Engineer: How does a binder cover exposed leucines and valines while satisfying the charged side chains among them? That is the problem at this site on RecJ, a bacterial exonuclease specific for single-stranded DNA.

The target sequence is: MTRVLTDRDTGDETLALYAPLDVLAWRYEQLEQAGYPVLVALELAENPGVDLHRACEMLGNGASVEDAVRILV

The starting nanobody is: QVQLVESGGRLVQTGGSLRLSCAASGDTSRINNMGWFRQAPGKEREFVAAIFLSSGSTYYADSVAGRFTISRDNAKNTVALQMNSLKPEDTAIYYCAALALSESGRLYEYWGQGTQVTVSS

The two are predicted to dock like this:
Amino acid sequence: MTRVLTDRDTGDETLALYAPLDVLAWRYEQLEQAGYPVLVALELAENPGVDLHRACEMLGNGASVEDAVRILV
Amino acid sequence: QVQLVESGGRLVQTGGSLRLSCAASGDTSRINNMGWFRQAPGKEREFVAAIFLSSGSTYYADSVAGRFTISRDNAKNTVALQMNSLKPEDTAIYYCAALALSESGRLYEYWGQGTQVTVSS
């Protein structure tokens, strides 16, 4: 998975600088494997306030995606 | 609610280019990210590309990175997928999807009906 940030003033594309790409990719992969749909997994992975271990554990314990997101966000 | 309508799918030759559009209508103010997925016959639906509407960050599947570009027209709530250097393996129904979150964290996932892209040898 490749992340690109687009400069809104010029339209130029650059690599995202918010978080290292390997960390973001790892968070995304763990969330997807835990059962989060792709767009949800991306949203949670990019949010620094979301604890990855807690998010994965919630689905492992039987929470629905909807309930997990409501608690985590 | 949000409605998504894809357009632009058609037959194109290998090496060609094609632009898909997805128009979002309704309560679009809560959409956090939008993306494209595709499903070829007999295969599972796969992620193609996504864009975060506030940051402008974009994400691509490795199979399309460098060939496809996702973009947004902020004034029109339209997301486009520019597809260059098309290969027969890109043949699929392409779906637009959007994720919205409320202030309370309620999750809304919206899907379009799909548009067929066929890349001939």
């Amino acid at each position: 998975m490749t992340r690109v940030l687009t400069d809104r003033d010029t339209g130029d594309e650059t690599l995202a600088l918010y978080a290292p790409l390997d960390v973001l990719a790892w968070r995304y992969e763990q969330l997807e494997q835990a059962g989060y749909p792709v767009l949800v997994a991306l949203e949670l992975a990019e949010n620094p306030g979301v604890d990855l271990h807690r998010a994965c554990e919630m689905l492992g314990n039987g929470a629905s995606v909807e309930d997990a997101v409501r608690i985590l966000v | 609610q949000v409605q998504l309508v894809e357009s632009g799918g058609r037959l194109v030759q290998t090496g060609g280019s094609l632009r898909l559009s997805c128009a979002a209508s309704g309560d679009t103010s809560r959409i956090n990210n939008m993306g494209w997925f595709r499903q070829a016959p007999g295969k599972e639906r796969e992620f193609v590309a996504a864009i975060f509407l506030s940051s402008g960050s974009t994400y691509y599947a490795d199979s399309v990175a460098g060939r496809f570009t996702i973009s947004r027209d902020n004034a029109k709530n339209t997301v486009a997928l520019q597809m260059n250097s098309l290969k027969p393996e890109d043949t699929a129904i392409y779906y637009c999807a959007a994720l919205a979150l409320s202030e309370s964290g309620r999750l809304y996932e919206y899907w379009g009906q799909g548009t067929q892209v066929t890349v001939s040898s």

Analyst: All structures and effects on binding here are computed, and none has been tested experimentally. Numbering runs sequentially along each chain, without an antibody scheme. Each candidate is compared with the template, the best design so far.

Initially, binder Phe37, Phe47 and Leu99 cover a hydrophobic patch spanning target Val38 to Leu42. Binder Asn32 and Asn33 hydrogen-bond to target Glu43, and the CDR2 region pairs with the target's N-terminal strand.

Engineer: What happens with S55Y, T58W, S104Y and R106L?

Analyst: That candidate scores far below the template. Binder Thr58 hydrogen-bonds to target Val4, and Ser55 lies near target Arg8 and Glu46. Large rings may crowd this region, but without a reliable pose the new contacts are unknown.

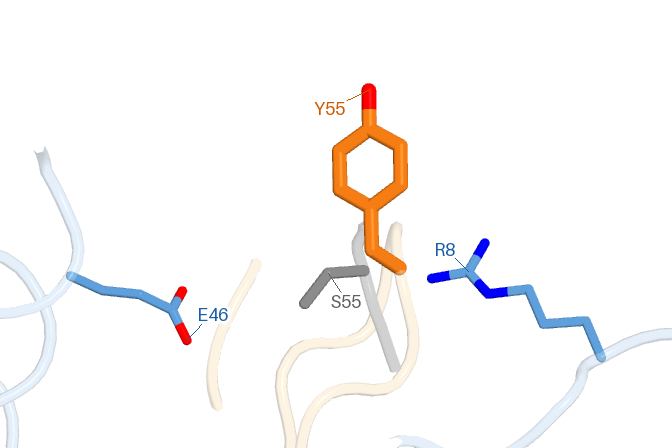
S55Y near target Arg8 and Glu46, overlaid on the earlier pose, with the old side chain gray, the new orange and target residues blue. Throughout, dashed lines are the polar contacts of just the one model drawn; a bond that most other predictions lack is treated as absent in the text.

Engineer: And A98N with L101A, in CDR3?

Analyst: Far below, with no dependable placement. Alanine would shorten binder Leu101's reach to target Glu43, while asparagine puts a polar group near target Leu39. Either could matter.

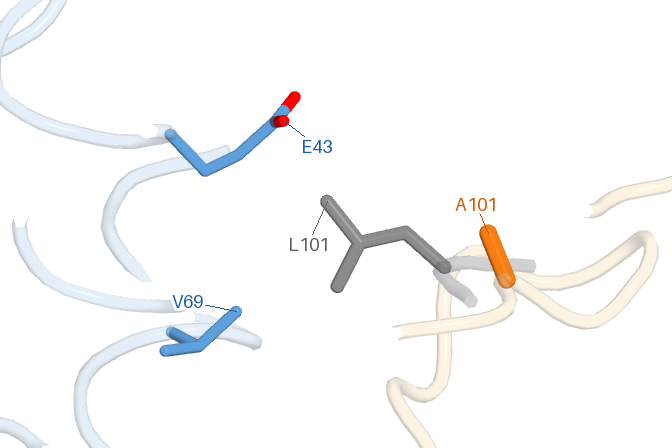
L101A overlaid on the earlier pose, with target Glu43 and Val69.

Engineer: How about G35H and F52L?

Analyst: The pair scores well below the template, and its pose is uncertain. Binder Phe52 rests against target Leu42, Glu43 and Glu46, while Gly35 grazes target Leu39, where histidine may lack room.

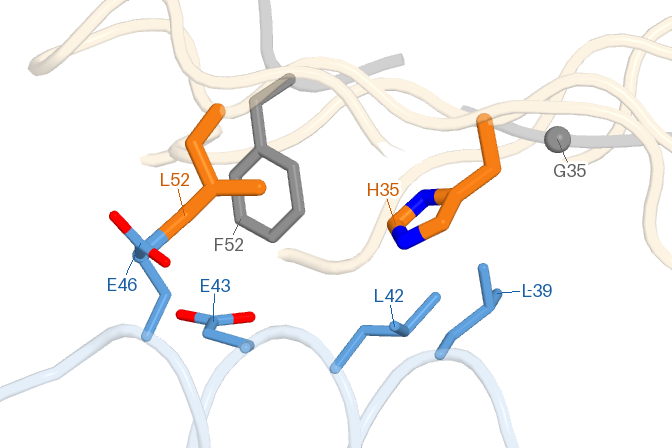
F52L and G35H with target Leu39, Leu42, Glu43 and Glu46.

Engineer: What about G35Y, L53V, Y59T and S104E?

Analyst: They land far below and yield no trustworthy complex. Binder Tyr59 touches target Leu24 and Leu42 and hydrogen-bonds to Glu46. Threonine probably cannot span that distance, though the other swaps cloud the cause.

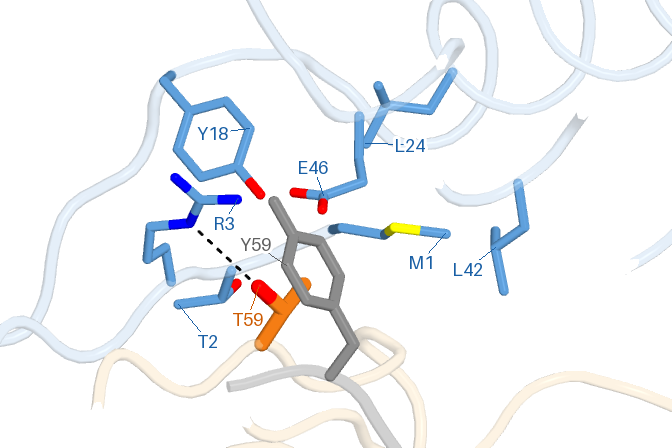
Y59T with target residues including Leu24, Leu42 and Glu46.

Engineer: Suppose we combine R106L and L107R.

Analyst: The result is far below the template, with the docking unresolved. Removing binder Arg106 should ease repulsion from target Arg70, but the new Arg107 puts a charge where leucine covers target Val40, plausibly a poor trade.

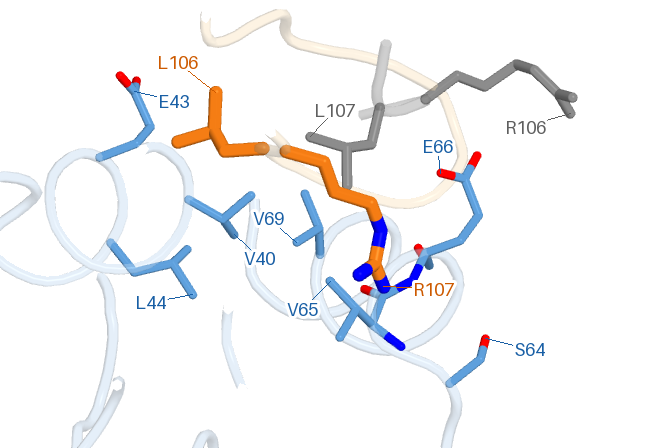
L107R and R106L overlaid on the earlier pose, with target residues including Val40, Glu66 and Val69.

Engineer: Where do G56W, T58I, A97I and R106T come out?

Analyst: A long way below, without a settled pose. Binder Gly56 skims target Thr6 and Arg8, so tryptophan might obstruct the strand. Ile58 also lacks the hydroxyl that threonine offers target Val4.

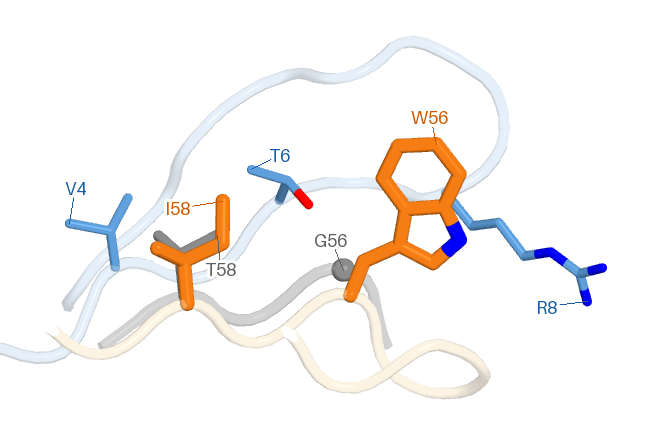
T58I and G56W with target Val4, Thr6 and Arg8.

Engineer: And G56T, L101K, G105N and L107S?

Analyst: This one scores below the template. Binder Lys101 could in principle pair with target Glu43, but no credible pose supports that. Ser107 offers target Val40 less hydrophobic cover than leucine, which may contribute.

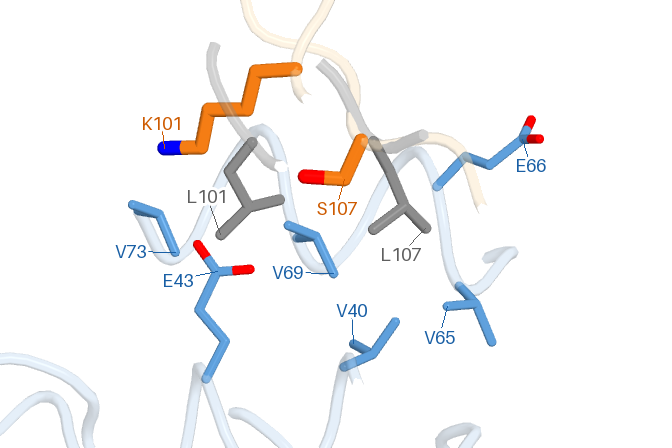
L107S and L101K with target residues including Val40 and Glu43.

Engineer: What do G56F and L99S do?

Analyst: They leave the candidate far below, its placement unclear. Binder Leu99 contacts target Leu39, Val40 and Glu43, a surface serine would cover poorly. Phe56 also adds bulk beside the target strand.

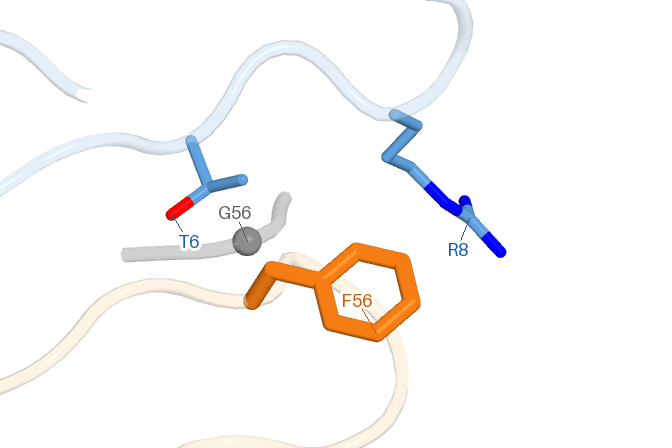
G56F with target Thr6 and Arg8.

Engineer: How do S54A and L107F fare?

Analyst: They score above the template, and both carry forward. Binder Ala54 keeps the backbone hydrogen bond to target Arg8. Where Leu107 engages only target Val40, Phe107 also reaches Val65, Glu66 and Val69. Binder Glu109 gains contact with target Pro37, while Leu101 loses Glu43. The ring's wider coverage is the likely benefit, though neither swap is isolated.

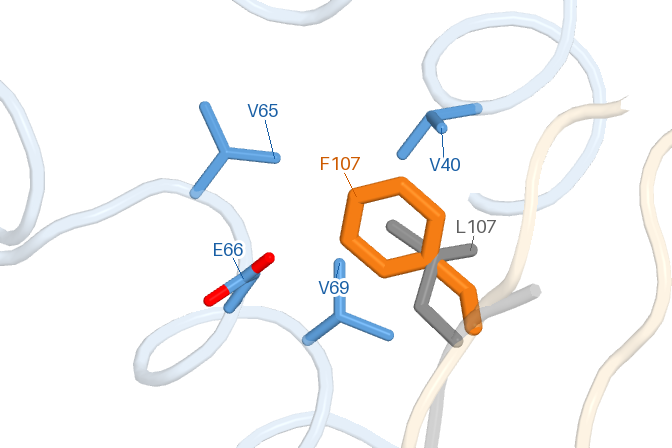
L107F with target Val40, Val65, Glu66 and Val69.

Engineer: What about G35A and S104Y?

Analyst: Far below the new template, with no reliable arrangement. Binder Gly35 and Ser104 only brush target Leu39 and Arg70 respectively, so contacts explain little. Every candidate replacing Gly35 falls, suggesting that space there is tight.

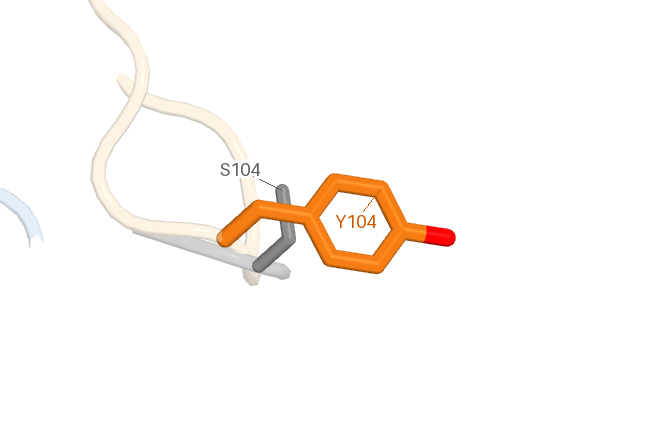
S104Y, with no target residue near enough to be drawn.

Engineer: And N32Q, G56F and A97I?

Analyst: These score far below too, and the pose is doubtful. Glutamine's extra carbon could misalign binder Asn32's hydrogen bond to target Glu43. The other swaps enlarge small residues beside the target strand and Leu39.

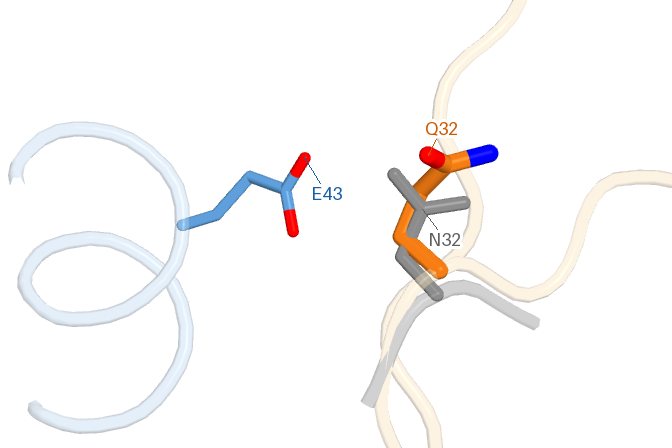
N32Q with target Glu43.

Engineer: What follows from F107L with E109K?

Analyst: A drop far below the template, with no firm placement. Restoring binder Leu107 presumably gives up the reach to target Val65 and Val69. Leucine does support a pose in the starting design, so the charge reversal beside target Pro37 may also matter.

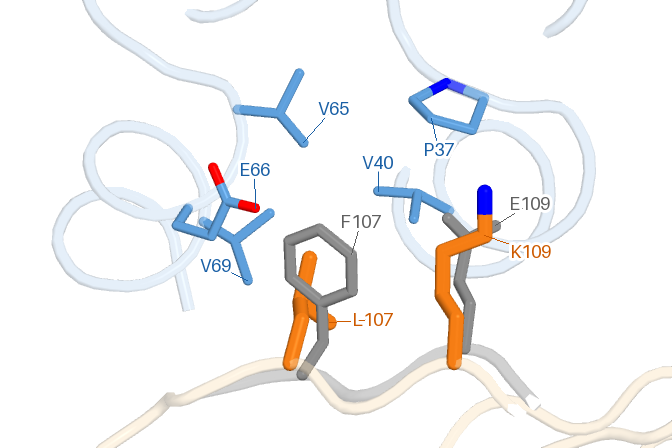
F107L and E109K with target Pro37, Val40, Val65, Glu66 and Val69.

Engineer: How about Y59W, A97S, R106W and E109K?

Analyst: That set sits far below and has no convincing pose. In this template, binder Tyr59 hydrogen-bonds to target Arg3 and Glu46. Tryptophan stays aromatic but lacks the hydroxyl, one possible cause among several.

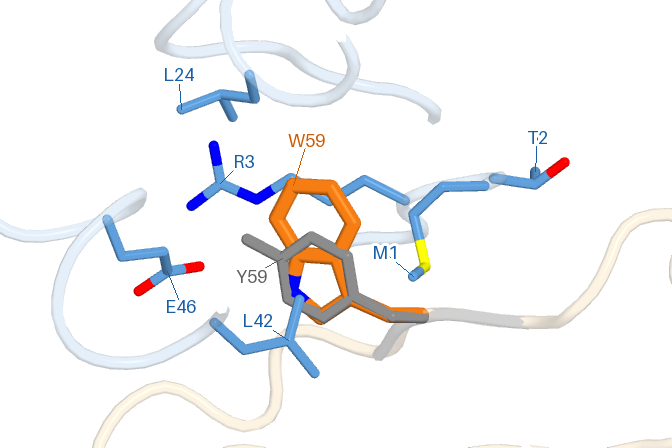
Y59W overlaid on the earlier pose, with target residues including Arg3, Leu42 and Glu46.

Engineer: And A54L, S55G, S57N and T58G, all in CDR2?

Analyst: The candidate scores above the template and replaces it. Binder Leu54 trades a backbone bond to target Arg8 for contact with Leu15, while Gly55 remains peripheral. Binder Asn57 touches target Leu5 and hydrogen-bonds to Glu46, whereas serine bonds to Arg3. Gly58 keeps the backbone pairing with target Val4, so the threonine hydroxyl appears dispensable. Binder Phe47 loses target Leu42. The loop seems to fit better overall, but the swaps share the credit.

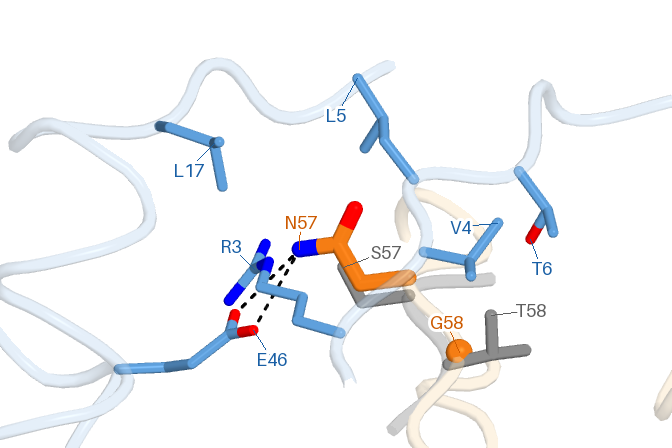
S57N and T58G with target residues including Arg3, Val4, Leu5 and Glu46.

Engineer: What happens with N33D, L54R and N57S?

Analyst: It falls far below the template, with the complex poorly defined. Binder Asn33 hydrogen-bonds to target Glu43 and the Leu39 backbone, and aspartate would probably repel that glutamate. The other swaps endanger the contacts with target Leu15, Leu5 and Glu46.

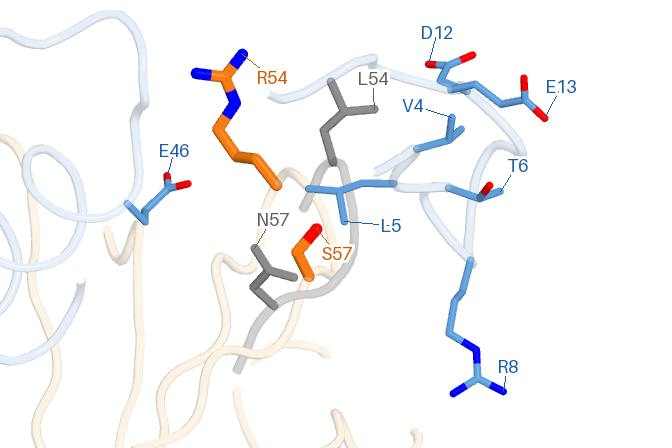
N57S and L54R with target residues including Leu5, Arg8 and Glu46.

Engineer: And F52V, G55S and S104Y?

Analyst: Together they score above the template and are kept. Binder Val52 retains only Glu46 among phenylalanine's target contacts, while the restored Ser55 hydrogen-bonds to that glutamate. The smaller residue may let the loop settle differently. Tyr104, like serine, just grazes target Arg70. Its presence here shows that a swap from a losing candidate can be tolerated in another combination.

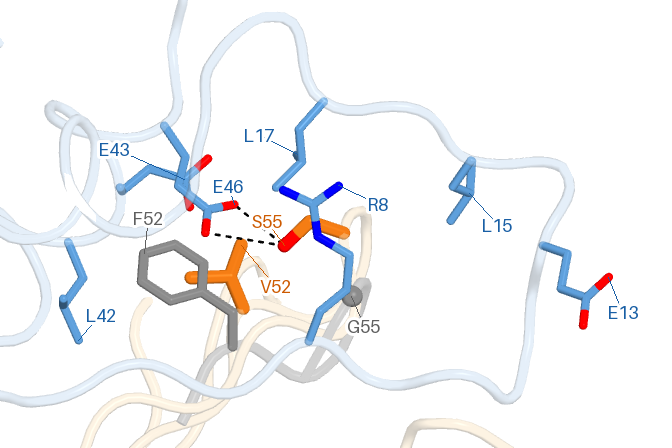
F52V and G55S with target residues including Leu42, Glu43 and Glu46.

Engineer: What about S55Y, Y59R, A97I and R106E?

Analyst: They score far below the template, and no pose is dependable. Binder Ser55 and Tyr59 both hydrogen-bond to target Glu46, and replacing them may disrupt that arrangement. Any attraction between binder Glu106 and target Arg70 fails to compensate.

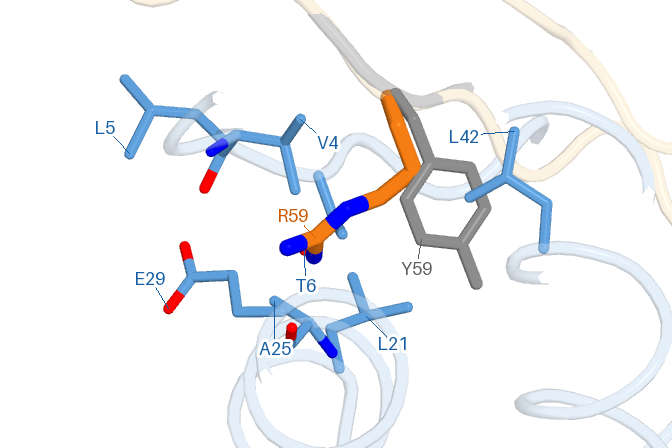
Y59R overlaid on the earlier pose, with target residues including Thr6, Leu21 and Leu42.

Engineer: Which design is best overall?

Analyst: The template carrying F52V, S54L, S57N, T58G, S104Y and L107F. It scores far above the start, with a confidently predicted interface.

Its sequence is: QVQLVESGGRLVQTGGSLRLSCAASGDTSRINNMGWFRQAPGKEREFVAAIVLLSGNGYYADSVAGRFTISRDNAKNTVALQMNSLKPEDTAIYYCAALALSEYGRFYEYWGQGTQVTVSS

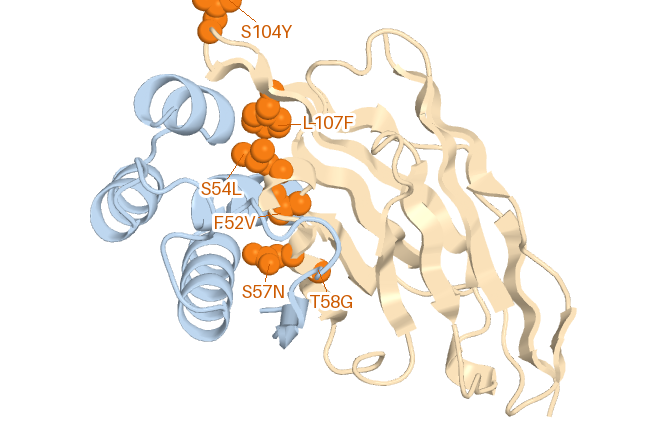
The final complex, with the target pale blue, the binder pale orange and side chains differing from the start as orange spheres.

Engineer: So what does this target want from a binder?

Analyst: The predictions favor hydrophobic cover ringed by neutral hydrogen-bonding groups. Binder Phe37, Phe47 and Leu99 cover target Val38 to Val40, and an aromatic ring at 107 extends to target Val65 and Val69. Binder Asn32 and Asn33 satisfy target Glu43, while Ser55, Asn57 and Tyr59 surround Glu46.

They also favor an accessible backbone along the target strand. Binder Gly56, Gly58, Tyr60 and Asp62 pair with target Asp9, Asp7, Leu5 and Arg3, a shifted register from the start.

The modeled outcomes argue against enlarging binder Gly35, Gly56 or Ala97, adding bulk at 55 or 58, replacing Tyr59, making 99 or 107 polar, or placing an acid at 33. No candidate replacing Arg106 improves, despite its proximity to target Arg70. Since every candidate combines swaps, each of these warnings remains an inference.